Editing a minibinder against a Pedobacter MliC family protein

The starting design is a three-helix minibinder of 81 residues, and its target is an MliC family protein from Pedobacter, possibly just one domain of it.

Target sequence: MVKKVYTAVIMAGLFLTACNVNSKKEETSSTDSTTTVTKEEIVADSLVNEDGSKLGMVFNNSKNTATLVLSGEKIELTGQKAASGIWYKNDHYELRGKGRNLELTKDGKVVFSHKDDVVESTVIDKNGKKLQMSFNNTLNKATFLLDGETIDLKGDTTGSGIQYHNQNYIYTEHQGNMELKKDGKIIFEIKK

Starting binder: SKYKEEFEKIYKEHRKEYRQAFAGLPEEEEEFLEEFDEKNEEFLEKIEDGDVDEEEYKDYIYQLNRKLNFVIFKLNAKANQ

Backbone model:
Amino acid sequence: MVKKVYTAVIMAGLFLTACNVNSKKEETSSTDSTTTVTKEEIVADSLVNEDGSKLGMVFNNSKNTATLVLSGEKIELTGQKAASGIWYKNDHYELRGKGRNLELTKDGKVVFSHKDDVVESTVIDKNGKKLQMSFNNTLNKATFLLDGETIDLKGDTTGSGIQYHNQNYIYTEHQGNMELKKDGKIIFEIKK
Amino acid sequence: SKYKEEFEKIYKEHRKEYRQAFAGLPEEEEEFLEEFDEKNEEFLEKIEDGDVDEEEYKDYIYQLNRKLNFVIFKLNAKANQ
């Protein structure tokens, strides 16, 4: 096992008026000859349901806050210690969940809920080889398990079928015909 | 110990989540998991030695949960770029 120890790199910044700049900046026009800059963990994303409902989110791990936008309303929440997943709340709102599967309540009533569209399937070829597949249709990603190896793929747009790939693998499916190639060689297939 | 079985379960579950989040980014995944494993194996050793009290354990798990949340959303935000 190769162990790597990364020495923290302090990116010097001149703009002392914002001692904690946005964590998305890896280097600013600031130059630091006098300060130690701690990178702030801030991430912004949104969850969109098939019905068009949307929750905007900004998580600030450095301040232990979450800022949400739901139907134009800005909601400020404070993080709570949870044994699993995340938990943020204020007097009226509570956000709970794990990963991208989150629920927002207002005064105990659900006002937004999101769960990724995940489809799981297992197929067995003529030789008894098992391919386990998990498709995240929300993120257009897939994870396969074959012969003890985990294969992580990104979905492609095709004219008449399903295709997922990474640097070494291509999975295709068309009208029940399934094919997984590794480096151009078929390593799993189902033919109808 | 009291925390070992629970921690091992959380560690395995988080590792699975990171592999799914890094799908298509094998170099970034390998680098991240190397550091992730080193840190968690060190903490597991402290648990096995009896050197972790309840406050330290809860704080460690809380930081793990927030880090997982950060990474999941950061990687998904990049996919939308």

The binder leans mainly on its third helix. Its Phe70 and Phe73 lie against the target's strands around Val43, while its Tyr62 and Asn65 meet the target loop running from Gln80 to Gly85. Binder Glu13, Asp59 and Lys67 form salt bridges with target Lys98, Lys81 and Glu41, respectively.

All structures and changes in binding described here are predictions, not measurements. Every edit is in the binder, and each mutant is compared with the parent sequence, meaning the best design so far.

1. What does p.Glu34Ile/p.Ala77Asn do? It ranks worse than the parent sequence. Position 34, in the second helix, makes no lasting target contact as either residue. Ala77 only grazes target Ala44 and Asp45, whereas Asn77 hydrogen-bonds to the Ala44 backbone. The binder also moves on the target, and the contacts do not explain the decline.

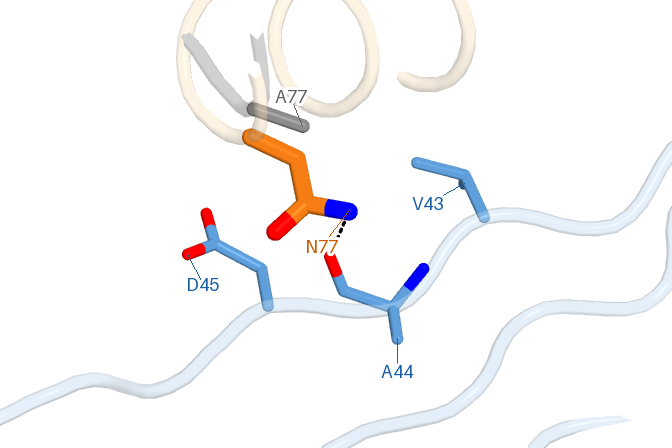
The p.Ala77Asn edit near target Val43, Ala44 and Asp45, with the old side chain gray, the new one orange and target residues blue. Throughout, dashed lines are the polar contacts of just the one model drawn; the text counts only contacts that most of the models share.

2. How does p.Ile61Met/p.Asn69Leu fare? It is expected to hurt badly. In the parent sequence, Ile61 brushes target Ala82 and Ala83, and Asn69 rests on target Ile86. Leucine looks like a natural partner for isoleucine, yet the mutant cannot be placed reliably on the target. Either edit could be responsible.

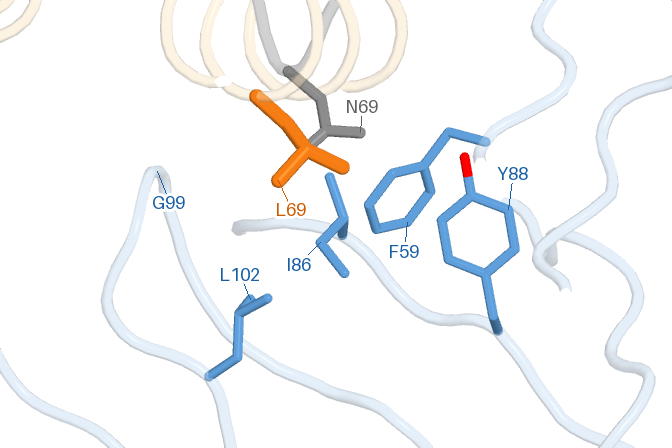
The p.Asn69Leu edit with target Phe59, Ile86, Tyr88, Gly99 and Leu102.

3. What happens with p.Ile72Asp/p.Asn76Val? This mutant ranks far worse. Binder Ile72 originally lies along target Arg100, and Asn76 against target Leu139. On paper, an acid suits the arginine and a valine suits the leucine, but no dependable binding arrangement emerges. Both new residues are poor helix formers, which may matter in the main contact helix.

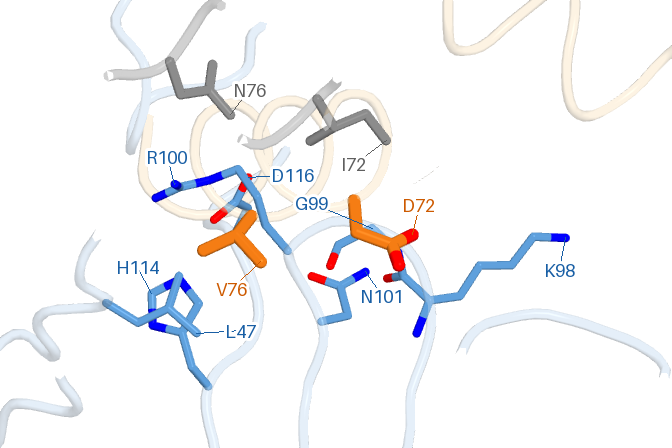
The p.Ile72Asp/p.Asn76Val edits, laid onto the parent's pose, near target Leu47, Lys98, Gly99 and Arg100.

4. And p.Ile72Lys/p.Ala77Val? It underperforms in silico by a wide margin, with its position on the target left uncertain. Lysine brings positive charge toward target Arg100, and valine adds bulk near target Ala44 and Asp45. Mutants with either charge at 72 have now fared poorly, hinting that nonpolar contact with the arginine's stem matters, though each carries a second edit.

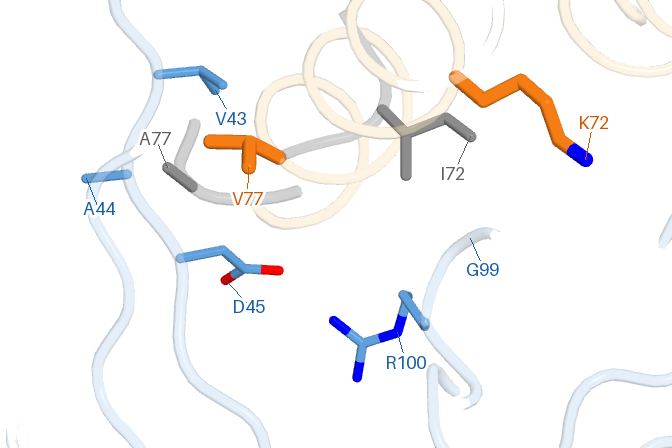
The p.Ile72Lys/p.Ala77Val edits with target Val43, Ala44, Asp45, Gly99 and Arg100.

5. What comes of p.Asn69Trp alone? The mutant is inferior by the score. A large indole replaces the small amide beside target Ile86, and the model no longer settles on a trustworthy complex. Together with the leucine mutant, this suggests that the spot does not welcome a bigger, greasier side chain.

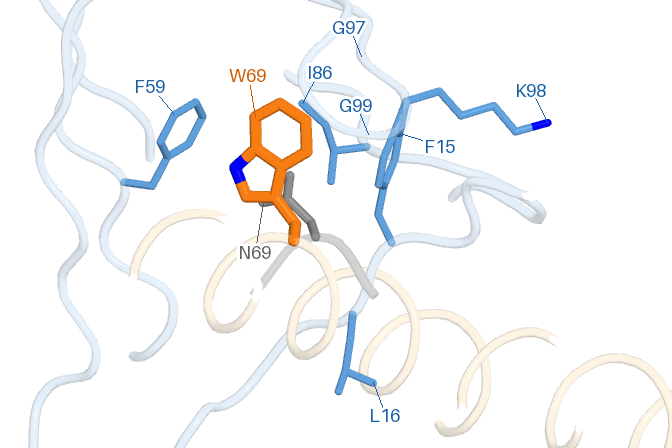
The p.Asn69Trp edit among target residues including Phe59, Ile86 and Gly99.

6. Does p.Leu25Ile matter? It ranks about level with the parent sequence, which stays. Neither isomer holds a contact with the target from this loop between the first two helices. The binder shifts, and its Glu29 leaves the like-charged target Asp152, with no evident benefit.

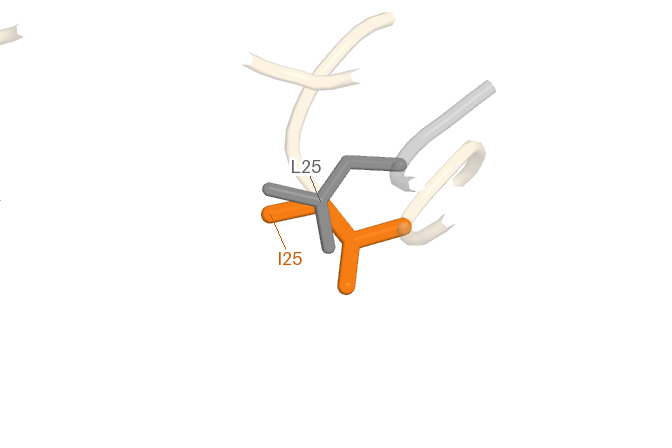
The p.Leu25Ile edit, with no target residue close enough to draw.

7. Where does p.Arg66Lys/p.Lys78Leu land? It outperforms in silico and becomes the parent sequence. Lys66 keeps the hydrogen bonds and packing that arginine had with target Asn61. Lys78 had no regular partner, but Leu78 nestles against Tyr6 and Ile10 in the target's helix. As the binder resettles, its Phe22 reaches target Leu14, and its Glu28 reaches Thr7 and Met11. Covering this largely hydrophobic helix plausibly helps, although neither edit is tested alone.

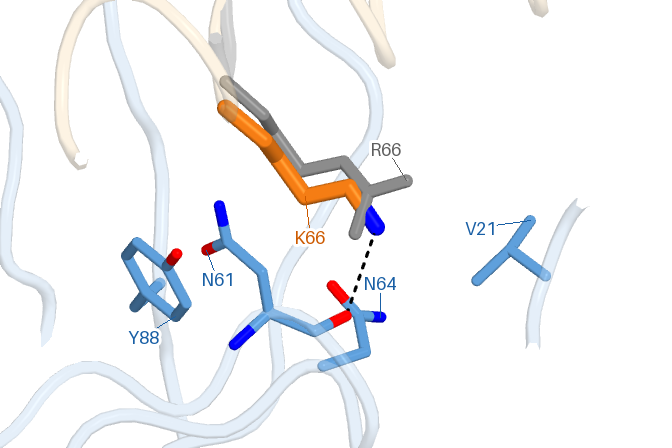
The p.Arg66Lys edit with target Val21, Asn61, Asn64 and Tyr88.

8. What about p.Lys66Arg/p.Lys67Gln? This pair is far inferior by the score. The restored Arg66 holds only a hydrogen bond to the backbone of target Asn61. Gln67 retains the lysine's bond to the target Leu14 backbone and leans on that residue, but being neutral it forfeits the salt bridge to target Glu41. Binder Phe22 and Glu28 also lose target Leu14 and Met11, respectively. The missing charge is a reasonable suspect, but the edits cannot be separated.

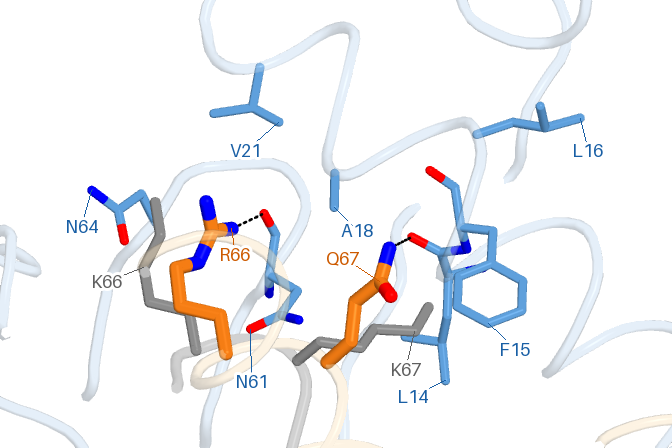
The p.Lys66Arg/p.Lys67Gln edits with target residues including Leu14, Phe15, Asn61 and Asn64.

9. How is p.Asn65Thr received? It is expected to hurt considerably. Asn65 hydrogen-bonds to the backbone of target Ala82 and Gly85, while the shorter threonine bonds to Ala83 instead. The binder moves, gaining a salt bridge from Glu17 to target Lys98 but losing the one from Asp59 to target Lys81, along with contacts to the target's helix. The amide's reach probably keeps the binder in register with this loop.

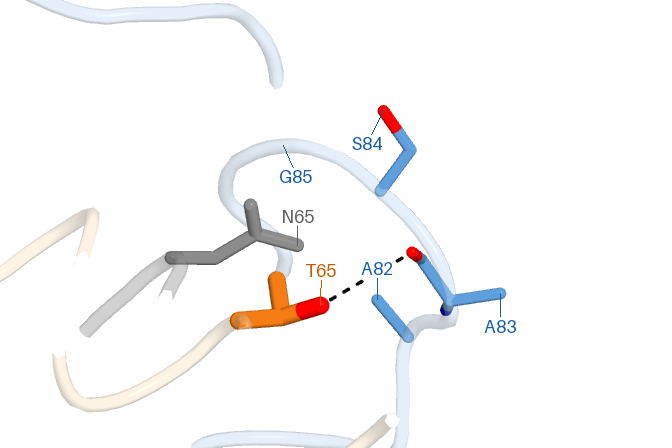
The p.Asn65Thr edit beside target Ala82, Ala83, Ser84 and Gly85.

10. What is the effect of p.Glu29Tyr/p.Gln63Val? The ranking hardly moves, so the parent sequence is kept. Tyr29 removes an acid from the vicinity of target Asp152 but finds no partner, and position 63 stays clear of the target either way. Binder Lys66 loses a hydrogen bond to the target Asn61 backbone. The repulsion may be minor, or its relief may be offset.

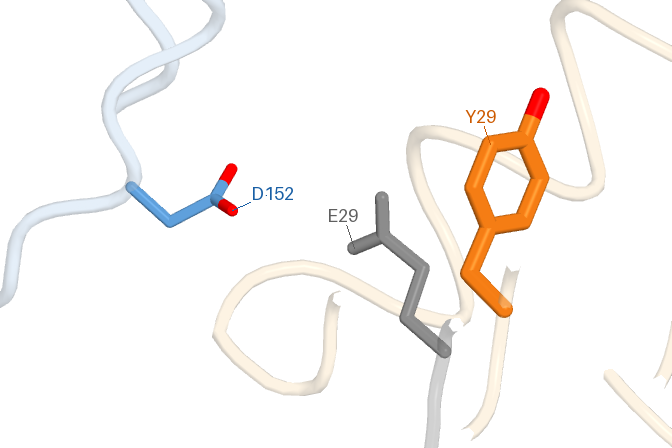
The p.Glu29Tyr edit near target Asp152.

11. What does p.Asn76Asp bring? It ranks far better and is the new parent sequence. Asn76 had been hydrogen-bonding to target Asp45. Aspartate, nearly the same shape, stays against that acid and forms a salt bridge with target Arg100, which apparently outweighs the nearby like charge. Elsewhere, binder Gln20 gains a hydrogen bond from its backbone to target Lys141, Pro26 meets target Gln167, and Tyr62 settles against target Asn64.

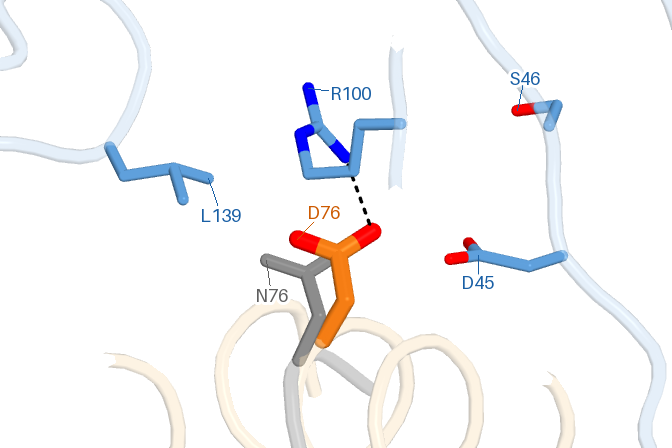
The p.Asn76Asp edit with target Asp45, Ser46, Arg100 and Leu139.

12. How does p.Asn69Phe compare? It underperforms heavily in silico. The ring extends the asparagine's contact with target Ile86 to Phe59 and Leu102, which looks attractive locally. However, the binder is displaced, and its Phe22 and Glu28 lose their hold on target Leu14 and Thr7. As with leucine and tryptophan, the extra nonpolar bulk seems incompatible with how the whole binder sits.

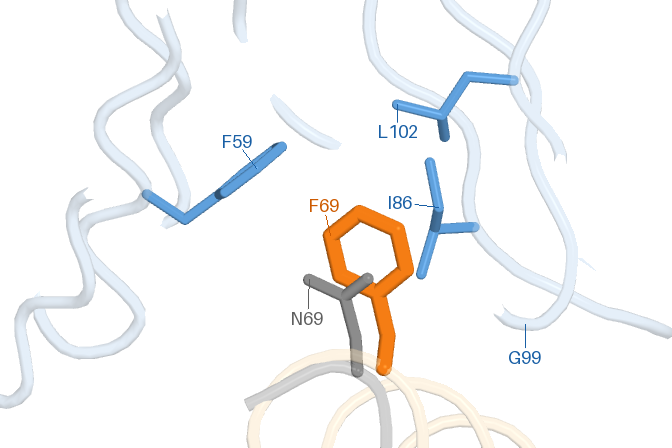
The p.Asn69Phe edit with target Phe59, Ile86, Gly99 and Leu102.

13. Does p.Glu27Gln change anything? By the score it is roughly a tie, and the edit is not kept. Glu27, in the second helix, only skims target Thr7, and glutamine makes no persistent contact. Binder Pro26 and Tyr62 stop resting on target Gln167 and Asn64 at little apparent cost, suggesting that those contacts are secondary.

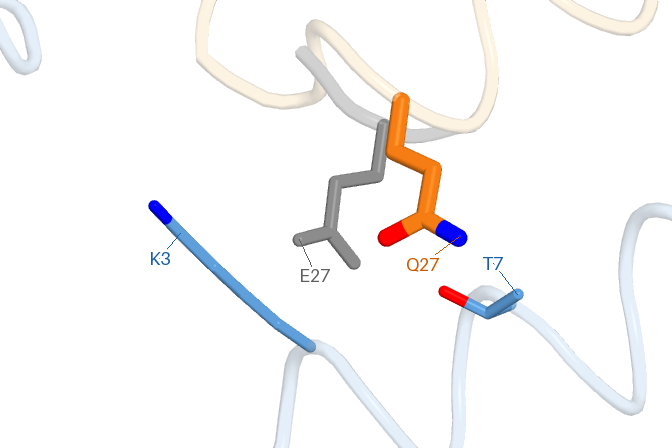
The p.Glu27Gln edit near target Lys3 and Thr7.

14. What follows from p.Ile61Phe? The mutant ranks worse. In the current parent sequence Ile61 sits against target Ala83, whereas phenylalanine, despite its size, makes only glancing contact. Binder Gln20 also loses its hydrogen bond to target Lys141. Isoleucine's compact, branched shape may simply fit this loop better.

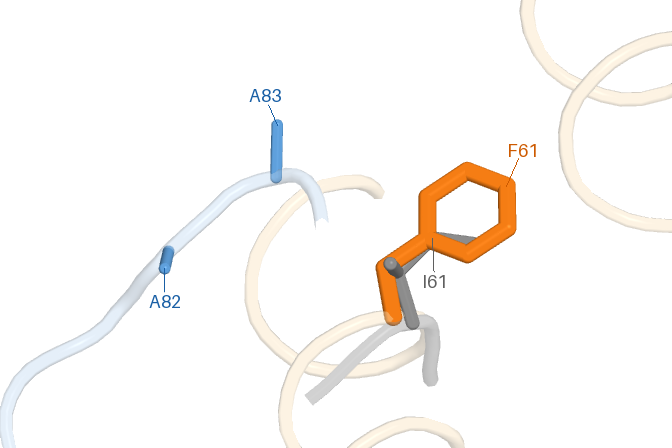
The p.Ile61Phe edit beside target Ala82 and Ala83.

15. How does p.Phe73Thr/p.Asp76Tyr turn out? It is expected to hurt greatly. Phe73 fills a mostly hydrophobic site formed by target Val43, Asp45, Leu47, Met57, Phe59, Arg100 and Leu102, and threonine reaches only Val43. Tyr76 lies against target Arg100 and Leu139 but cannot form the salt bridge. Contacts from binder Phe22 and Glu28 to the target's helix are lost too. Both edits give up plausible anchors, so their shares of the damage are unknown.

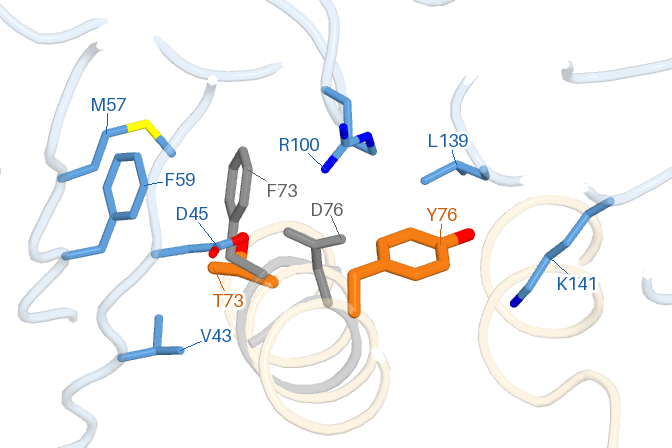
The p.Phe73Thr/p.Asp76Tyr edits with target residues including Val43, Asp45, Met57, Phe59, Arg100 and Leu139.

The best design overall is mutant 11, carrying p.Arg66Lys/p.Asn76Asp/p.Lys78Leu. It ranks far better than the start, and its interface is predicted with confidence.

Final binder: SKYKEEFEKIYKEHRKEYRQAFAGLPEEEEEFLEEFDEKNEEFLEKIEDGDVDEEEYKDYIYQLNKKLNFVIFKLDALANQ

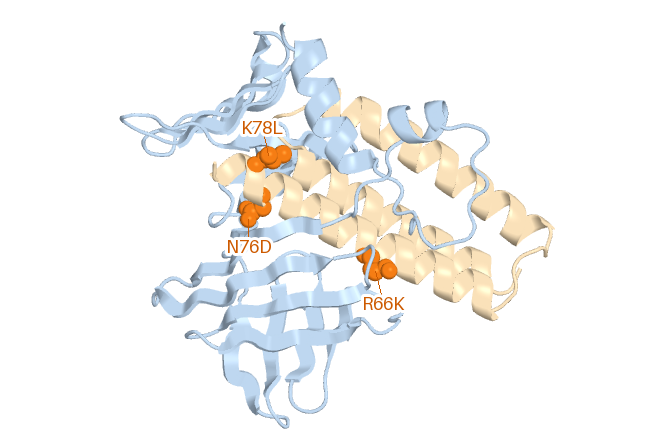
The final complex, with the target pale blue, the binder pale orange and side chains that differ from the start as orange spheres.

So what does this target want? The predictions favor a third helix with a large hydrophobic side chain, Phe73, in the site around target Val43, Met57 and Phe59, and Phe70 alongside. They favor an acid at binder position 76 to pair with target Arg100, the clearest single gain. Asn65 and Ile61 suit the loop around target Ala83, and Lys67 supplies a positive partner for target Glu41.

The better designs also cover the target's helix from Thr7 to Phe15, using binder Phe22, Glu28, Phe32 and Leu75 among others. Lys66 and Leu78 arrive together with a gain, but Leu78 has no steady contact in the final model, so its role is uncertain.

The predictions argue against bulky hydrophobic residues at binder position 69, threonine at 65 and phenylalanine at 61. More tentatively, since the evidence comes from paired edits, they discourage a charge at 72, a neutral residue at 67 and a small one at 73. The edits tried at peripheral positions 25, 27, 29 and 63 make little difference.